# Mutating a minibinder against the endoribonuclease YbeY

Target, YbeY from Burkholderiales: MAGNKANQVANMAGKKRRTAAKGAFLELTLRMVGRDESQALNKQFRGKDSPTNVLTFGYEPLPEAVADLVFCLPVLTHEALQQNKSVGDHFLHMAIHGALHALGFDHQTEPEALVMEDLERALLARLGIPDPYAIGQAVAN

Starting binder, 65 residues: QSTSYEGRIQLPVEGDPRKHFLRELSPGILEFLARAEEVFRDDPEMLAAARATRAGVAAARRRLR

Structure prediction before any mutation:
Amino acid sequence: MAGNKANQVANMAGKKRRTAAKGAFLELTLRMVGRDESQALNKQFRGKDSPTNVLTFGYEPLPEAVADLVFCLPVLTHEALQQNKSVGDHFLHMAIHGALHALGFDHQTEPEALVMEDLERALLARLGIPDPYAIGQAVAN
Amino acid sequence: QSTSYEGRIQLPVEGDPRKHFLRELSPGILEFLARAEEVFRDDPEMLAAARATRAGVAAARRRLR
């Protein structure tokens, strides 16, 4: 036991200096659930007793990231209608948002949020999707 | 009732990583939504939502630059 643990720790002490980009991947599992299951998961893991649009569960970080994204379409479609968005555009925003979380991006501080939102904007723009953080953007050409 | 889809997105070391990321992600999303239509075929709200979402995602993917 001790020798095996010590060897395992010593092997990890050689730590990776190069993590992003080279040989990196993200394994995503996408799940679709209804309102009741979304609410149960949100209560259990986030302490909120309501259904939600997407939940991200990260299990492993880069360079071999592993995560689940759990979507609740009824919530997403309701949100899209309220925001005057295509449901497809809104779903893609939430999927990209969740995938970026899985890659280690966060938005708990303002600098983190600005970085993540800028990347989301750039990715969505490639799909012809309006900036989701620009209130009133619904009338773009 | 739920459905699942598992995919792997290789992150590139060359080229345009943003376009590559979207090209790797979007086919999995379309397959996932098609699967959701099958799984929730007896749930009118979920089925309608899945169909509308899949159509919108497909339209967005056709715009990918």
């Amino acid at each position: 036991m001790a020798g095996n643990k010590a060897n395992q720790v010593a092997n990890m002490a050689g730590k990776k200096r190069r993590t992003a980009a080279k040989g990196a991947f993200l394994e995503l599992t996408l799940r679709m659930v209804g309102r009741d299951e979304s609410q149960a998961l949100n209560k259990q893991f986030r302490g909120k007793d309501s259904p939600t649009n997407v939940l991200t569960f990260g299990y492993e970080p880069l360079p071999e990231a592993v995560a689940d994204l759990v979507f609740c379409l009824p919530v997403l479609t309701h949100e899209a209608l309220q925001q005057n968005k295509s449901v497809g555009d809104h779903f893609l925003h939430m999927a990209i948002h969740g995938a970026l979380h899985a890659l280690g991006f966060d938005h708990q501080t303002e600098p983190e949020a600005l970085v993540m939102e800028d990347l989301e904007r750039a990715l969505l723009a490639r799909l012809g999707i309006p900036d989701p953080y620009a209130i009133g953007q619904a009338v773009a050409n | 009732q739920s459905t699942s889809y598992e995919g792997r997105i290789q992150l590139p070391v060359e080229g345009d990583p943003r376009k590559h990321f979207l090209r790797e992600l979007s086919p999995g999303i379309l397959e996932f939504l098609a699967r959701a239509e099958e799984v929730f075929r007896d749930d009118p709200e979920m089925l309608a939502a899945a169909r509308a979402t899949r159509a919108g995602v497909a339209a967005a993917r056709r715009r990918l630059r």

The site combined an exposed strand of the target, from Phe25 to Met32, with a largely hydrophobic surface including Leu73, Phe91, Ile96, Leu123 and Leu127. The binder laid its own strand alongside the target's and set two helices against that surface, with its C-terminus near target Arg126.

Every structure and binding verdict here came from computation, not experiment. All mutations were in the binder, and each mutant was built from and compared with the parent, meaning the best design up to that point.

## Gln10Leu/Asp16Glu/Arg63Trp

Gln10 grazed target Ala24 and Phe25, and Asp16 formed a salt bridge with target Arg126. Arg63 paired with target Asp89 and hydrogen-bonded to the Leu127 backbone. Our calculations indicated that this mutant disfavored complex formation.

Leu10 packed on target Phe25 and Glu16 kept the bridge, but Trp63 merely lay against target Leu127, and the binder's tail loosened from Arg126. Losing the arginine's polar anchoring was the likeliest cause, though it was not tested alone.

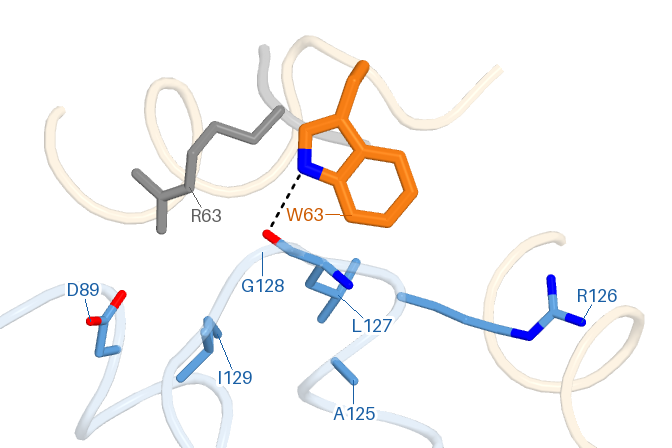
Arg63Trp near target Asp89 and Leu127, with the old side chain gray, the new one orange and target residues blue. Dashes in these pictures mark polar contacts in a single prediction; the text counts only contacts that most of the models share.

## Phe32Lys/Leu33Lys/Ala49Val

Phe32 sat against target Leu30, Arg31, Met32, Phe71 and Phe91. Leu33 also touched target Phe91, and Ala49 touched target Leu73. Summary of the prediction: a large setback.

No reliable bound arrangement emerged. Burying two lysines against a greasy patch would be costly, which probably explained the result, although Val49 could not be cleared.

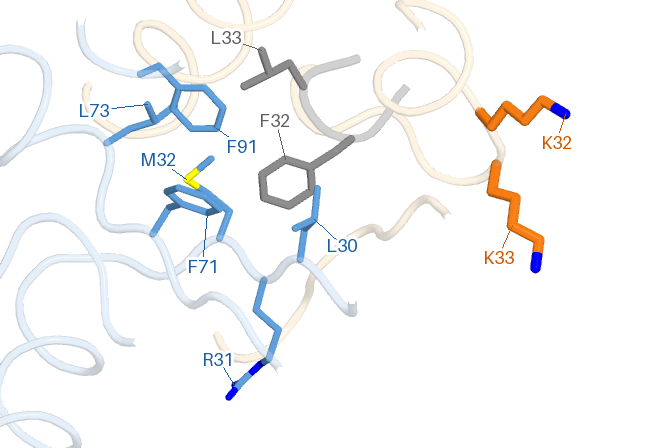
Phe32Lys/Leu33Lys laid onto the parent's pose, near target Leu30, Met32, Phe71 and Phe91.

## Pro12Glu/Ala49Gly

Pro12, in the loop after the binder's strand, had no lasting target contact, while Ala49 in the second helix rested on target Leu73. Introduce these mutations and what you got was an improvement in predicted binding, making this the new parent.

Glu12 packed on target Phe25, whereas Gly49 only brushed target Leu73 and Thr77. Removing proline may have let the loop settle against the target, but the two contributions could not be separated.

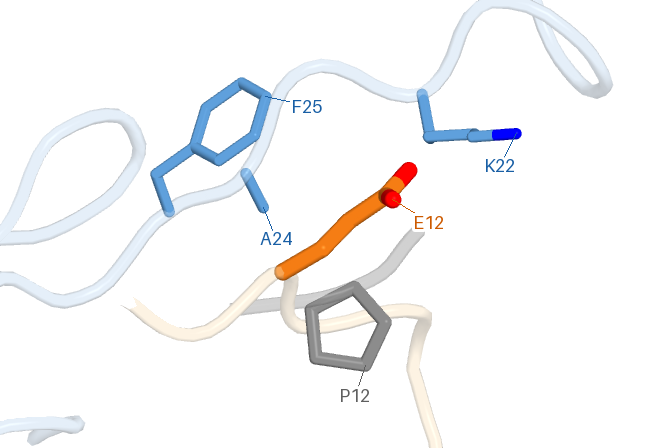
Pro12Glu near target Lys22, Ala24 and Phe25, with the old binder laid onto the new pose.

## Thr3Val/Ala50Leu

Thr3 made only glancing contact with target Met32 in this parent, as did Ala50 with target Leu73. The computed outcome for engagement of the target was an improvement, and both mutations were carried forward.

Val3 packed on target Met32 and formed a backbone hydrogen bond with it, while Leu50 reached target Leu73. Valine suits strands and leucine suits helices, so each plausibly added hydrophobic contact without straining the fold.

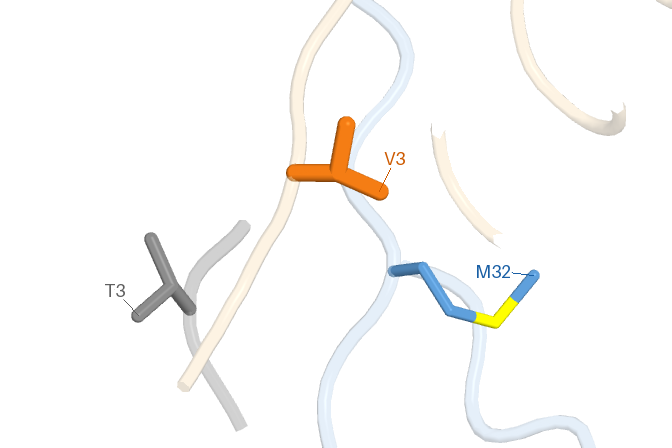
Thr3Val beside target Met32, with the old binder laid onto the new pose.

## Tyr5Phe/Ile29Val

Tyr5 packed on target Leu30 and paired with its backbone, and Ile29 in the first helix touched target Phe91. Our calculations indicated that the pair disfavored association, so the parent stayed.

Val29 still reached target Phe91, but the strand slid out of register: Phe5 now paired with target Met32 and Gly7 with target Leu30, while Val3 lost its partner. The slip probably mattered, though why such conservative mutations produced it was unclear.

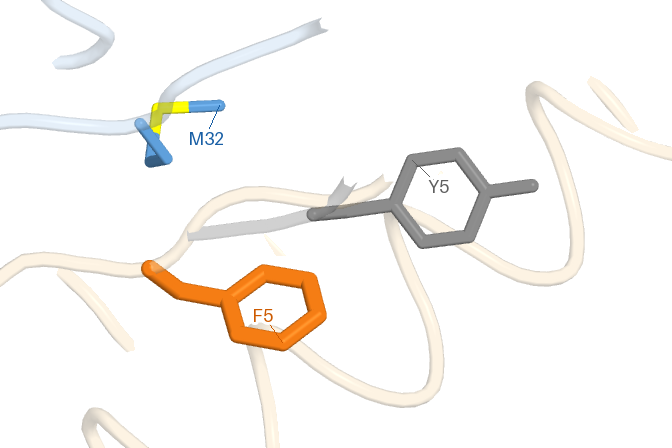
Tyr5Phe near target Met32, with the old binder laid onto the new pose.

## Glu6Tyr/Phe32Trp

Glu6 lay close to the like-charged target Glu27, and Phe32 occupied the patch around target Leu30, Met32 and Phe71. Summary for this mutant: a predicted setback.

Locally it looked attractive, since Tyr6 hydrogen-bonded to target Glu27 and Trp32 kept the phenylalanine's partners. However, binder Phe40 left target Met32 and Val57 left target Gly88. The larger indole may have nudged the helices out of place.

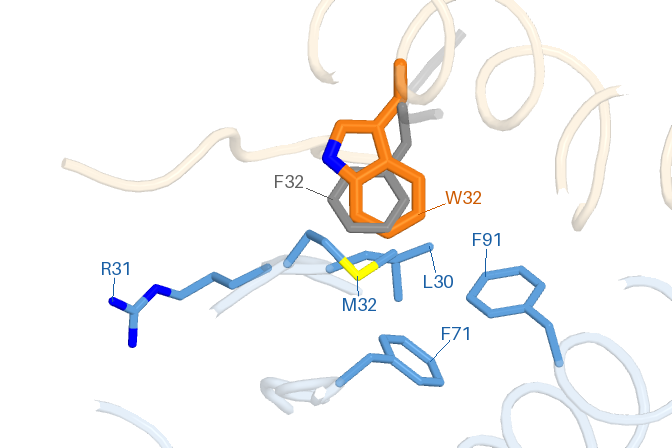
Phe32Trp among target Leu30, Arg31, Met32, Phe71 and Phe91.

## Ser2Tyr/Phe21Met

Ser2 skimmed the target around Arg31 to Val33 and Glu37, and Phe21 rested on target Met12. With these mutations, what you got was a decline in modelled binding.

Tyr2 packed on target Gly34, and Met21 on target Ala99 and Leu123. The strand slipped again, with Tyr5 trading target Leu30 for Met32 and Val3 losing its backbone pairing. The new packing apparently did not compensate.

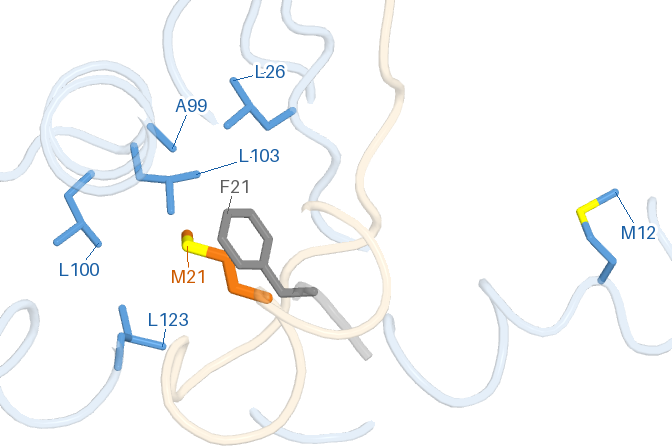
Phe21Met near target Met12, Ala99 and Leu123.

## Glu12Arg/Leu25Ser

Glu12 packed on target Ala24, while Leu25 lightly touched target Leu28 and Ile96. The predicted outcome for target engagement was a loss.

Arg12 barely reached the target, and Ser25 had no persistent contact. The register moved, pairing Gly7 with target Leu30 and Ile9 with target Leu28. Either the charge reversal or the loss of hydrophobic support from the helix could have been responsible.

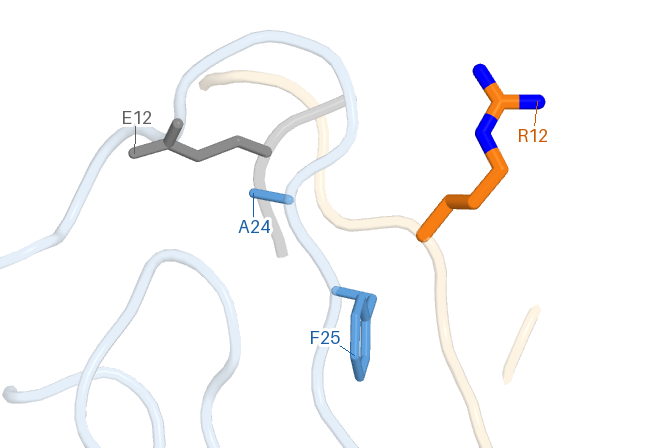
Glu12Arg near target Ala24 and Phe25, with the old binder laid onto the new pose.

## Pro27Ala/Ile29Ser/Phe32Leu

All three sat in the first helix. Pro27 had no regular target contact, Ile29 touched target Phe91, and Phe32 spanned target Leu30, Arg31, Met32, Phe71 and Phe91. Our calculations indicated that this mutant favored complex formation, and it became the parent.

Ala27 stayed off the interface, Ser29 still met target Phe91, and Leu32 kept every partner except Phe91. Elsewhere, Ser4 packed on target Arg31, Arg8 bridged to target Glu27, and Arg18 reached target Ala13. Smaller side chains and a helix relieved of proline may have seated the binder better, but no single mutation could be credited.

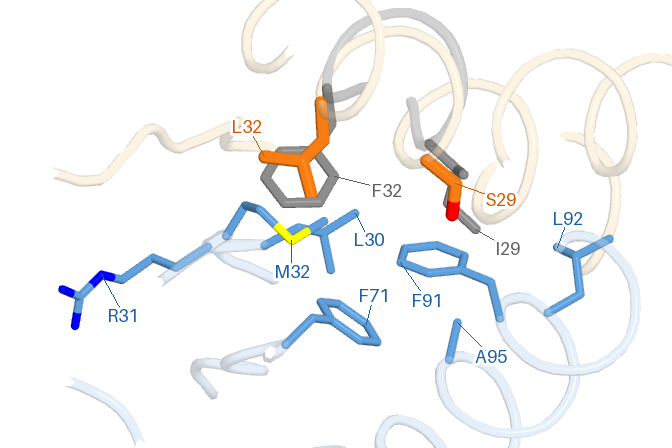
Phe32Leu and Ile29Ser near target Leu30, Met32, Phe71 and Phe91.

## Gln10Ala/Gly49Leu

Gln10 was in marginal contact with target Ala24 and Phe25, and Gly49 with target Leu73 and Thr77. Summary of the calculation: a neutral change, so the parent was kept.

Ala10 packed on target Phe25, and Leu49 on target Leu73, Pro74 and Thr77. There was evidently room for a larger residue at 49, but filling it brought no apparent reward.

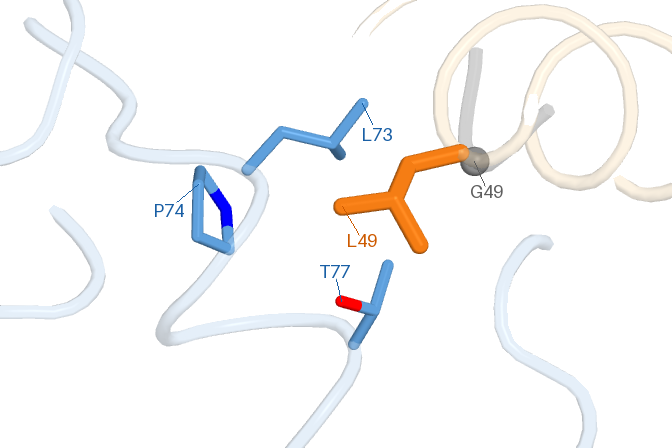
Gly49Leu beside target Leu73, Pro74 and Thr77.

## Leu22Arg/Leu33Ile/Leu64Met

Leu22 nestled among target Ile96, Leu123, Arg126 and Leu127. Leu33 touched target Phe91, and Leu64 touched target Arg126 and Leu127. Make these mutations and you got no real shift in expected binding.

Ile33 held target Phe91 and Met64 held target Leu127. Arg22 kept target Leu123 but brought positive charge beside Arg126, which lost its salt bridge to binder Asp16. New packing by Phe21 and Ala60, on target Leu123 and Leu127 respectively, may have offset this.

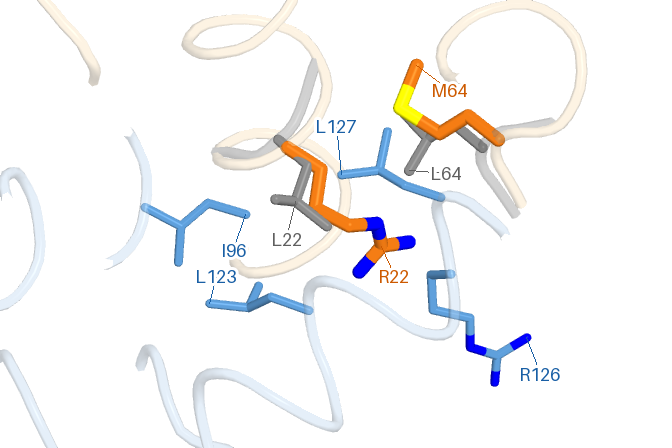
Leu22Arg and Leu64Met near target Ile96, Leu123, Arg126 and Leu127.

## Val13Ile/Ser29Arg

Val13 brushed target Asn11, and Ser29 lay against target Phe91. The modelled outcome for engagement was a loss.

Ile13 made no sustained contact, while Arg29 stretched across target Leu30, Phe91 and Ala95. Binder Arg18 lost contacts with target Met12 and Ala13, and Ala36 left target Met32. A long, charged side chain in this nonpolar spot was the more obvious suspect.

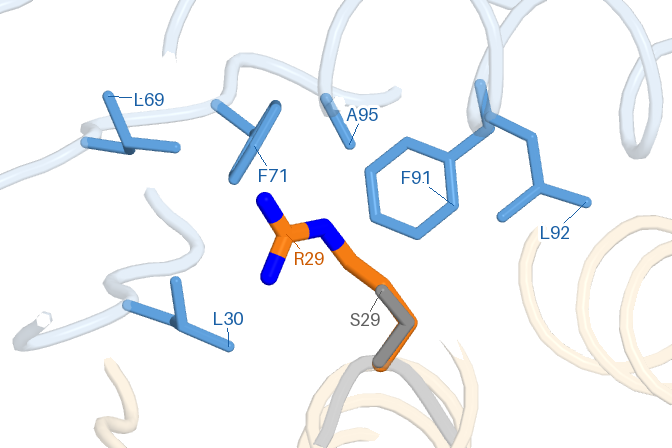
Ser29Arg near target Leu30, Phe91 and Ala95.

## Glu6Thr/Arg35Gly/Ala52Thr

Glu6 only grazed target Leu28 and Thr29 in this parent, Arg35 had no stable target contact, and Ala52 just reached target Val87. Our calculations indicated that the trio was neutral toward complex formation.

Thr6 packed on target Glu27 and hydrogen-bonded to target Thr29, Thr52 packed on target Val87, and Gly35 remained uninvolved. Tyr5 lost its packing on target Leu30, so small gains and losses may have cancelled.

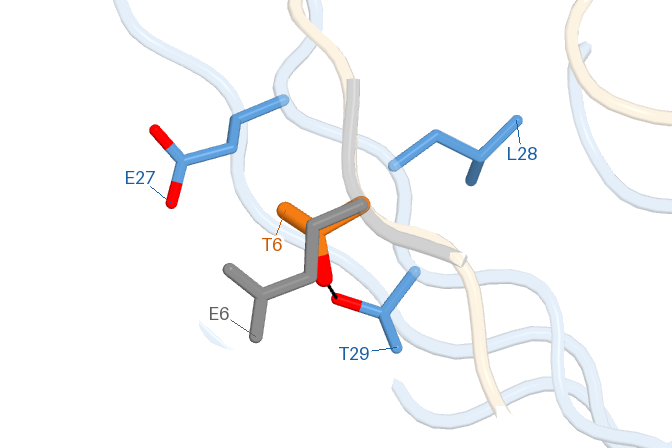
Glu6Thr opposite target Glu27, Leu28 and Thr29.

## Tyr5Phe/Gly49Met

Tyr5 met target Leu30 through both backbone and side chain, and Gly49 hardly touched target Leu73 and Thr77. Summary for the pair: predicted to be neutral.

Phe5 lost the packing but kept the backbone bond, and Met49 covered target Leu73, Pro74 and Thr77. The register held this time, suggesting that the earlier slip with Tyr5Phe depended on its companion mutation or its parent.

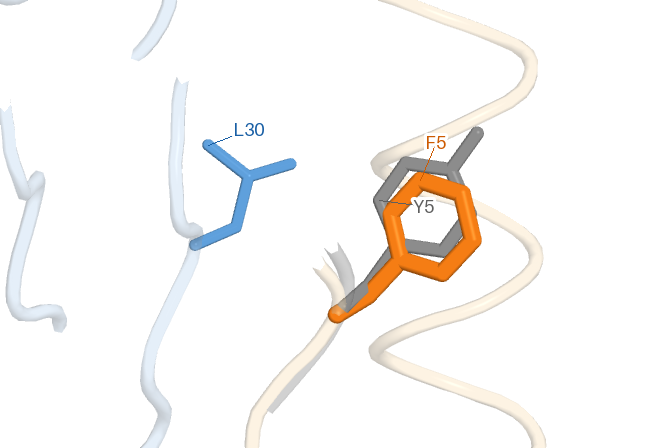
Tyr5Phe beside target Leu30.

## Tyr5Val/Met46Val

Tyr5 again started on target Leu30, while Met46 packed on target Leu73 and Pro74. Introduce valine at both and you got essentially unchanged predicted binding.

Val5 retained only the backbone bond, Val46 scarcely reached its partners, and Arg8 lost its bridge to target Glu27. Position 5 seemed to matter more for its backbone than for its ring.

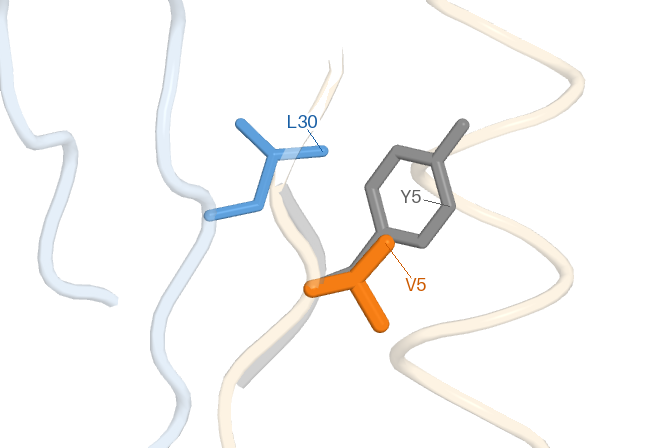
Tyr5Val beside target Leu30.

## Arg18Leu/Phe21Val/Leu64Phe

Arg18 hydrogen-bonded to the backbone of target Met12 and Ala13 and packed on target Leu123. Phe21 touched target Met12 and Ala99, and Leu64 touched target Arg126 and Leu127. The computed outcome for engagement was no appreciable change.

Leu18 moved to target Val9, Val21 lost steady contact, and Phe64 kept the leucine's partners. Contacts with the target's N-terminal stretch therefore looked replaceable.

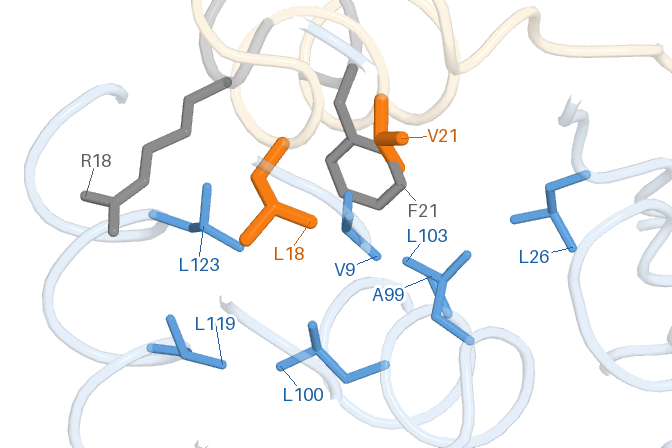
Arg18Leu and Phe21Val near target Val9, Ala99 and Leu123.

## Gly49Gln/Leu64Val

Gly49 sat at the fringe of target Leu73 and Thr77, and Leu64 lay on target Arg126 and Leu127. Our calculations indicated little effect on complex formation, so the parent stood.

Gln49 packed on target Leu73 and Thr77, while Val64 kept only target Leu127. Both positions appeared permissive, with 49 accepting a polar side chain as readily as greasy ones.

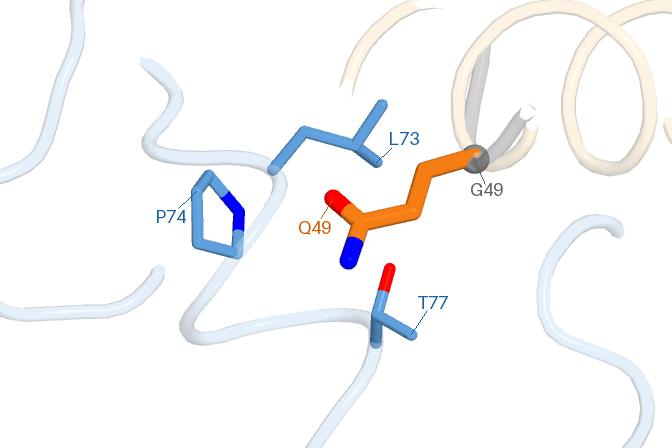
Gly49Gln near target Leu73, Pro74 and Thr77.

## The resulting design and what the target wants

The best design carried Thr3Val/Pro12Glu/Pro27Ala/Ile29Ser/Phe32Leu/Ala49Gly/Ala50Leu. It was predicted to bind far better than the starting binder, with a confidently modelled interface.

Its sequence: QSVSYEGRIQLEVEGDPRKHFLRELSAGSLELLARAEEVFRDDPEMLAGLRATRAGVAAARRRLR

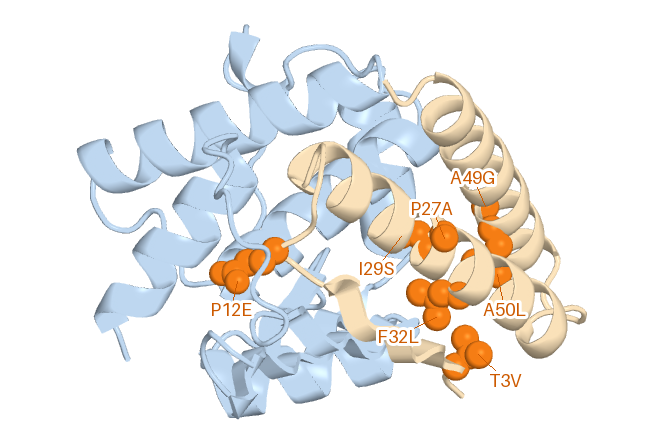
The final complex, with the target pale blue, the binder pale orange and side chains that differ from the start as orange spheres.

The predictions favored an in-register strand, with binder residues 3, 5, 7, 9 and 11 pairing with target Met32, Leu30, Leu28, Leu26 and Ala24, respectively. Every mutant that slipped fared worse. Valine suited position 3, while 5 accepted Tyr, Phe or Val.

On the helices, they favored moderately sized hydrophobic residues: Leu32 against target Leu30, Met32 and Phe71, Leu or Ile at 33 against target Phe91, and Leu50 against target Leu73. Small Ser29, Ala27 in place of proline, and Glu12 in the loop also came with predicted gains. Arg63, paired with target Asp89, looked worth keeping. Positions 49 and 64 were tolerant, and extra contact at 49 earned nothing.

The models argued against lysines at 32 and 33, arginine at 29, and tryptophan at 32 or 63. Since every mutant combined several mutations, these preferences remain inferences.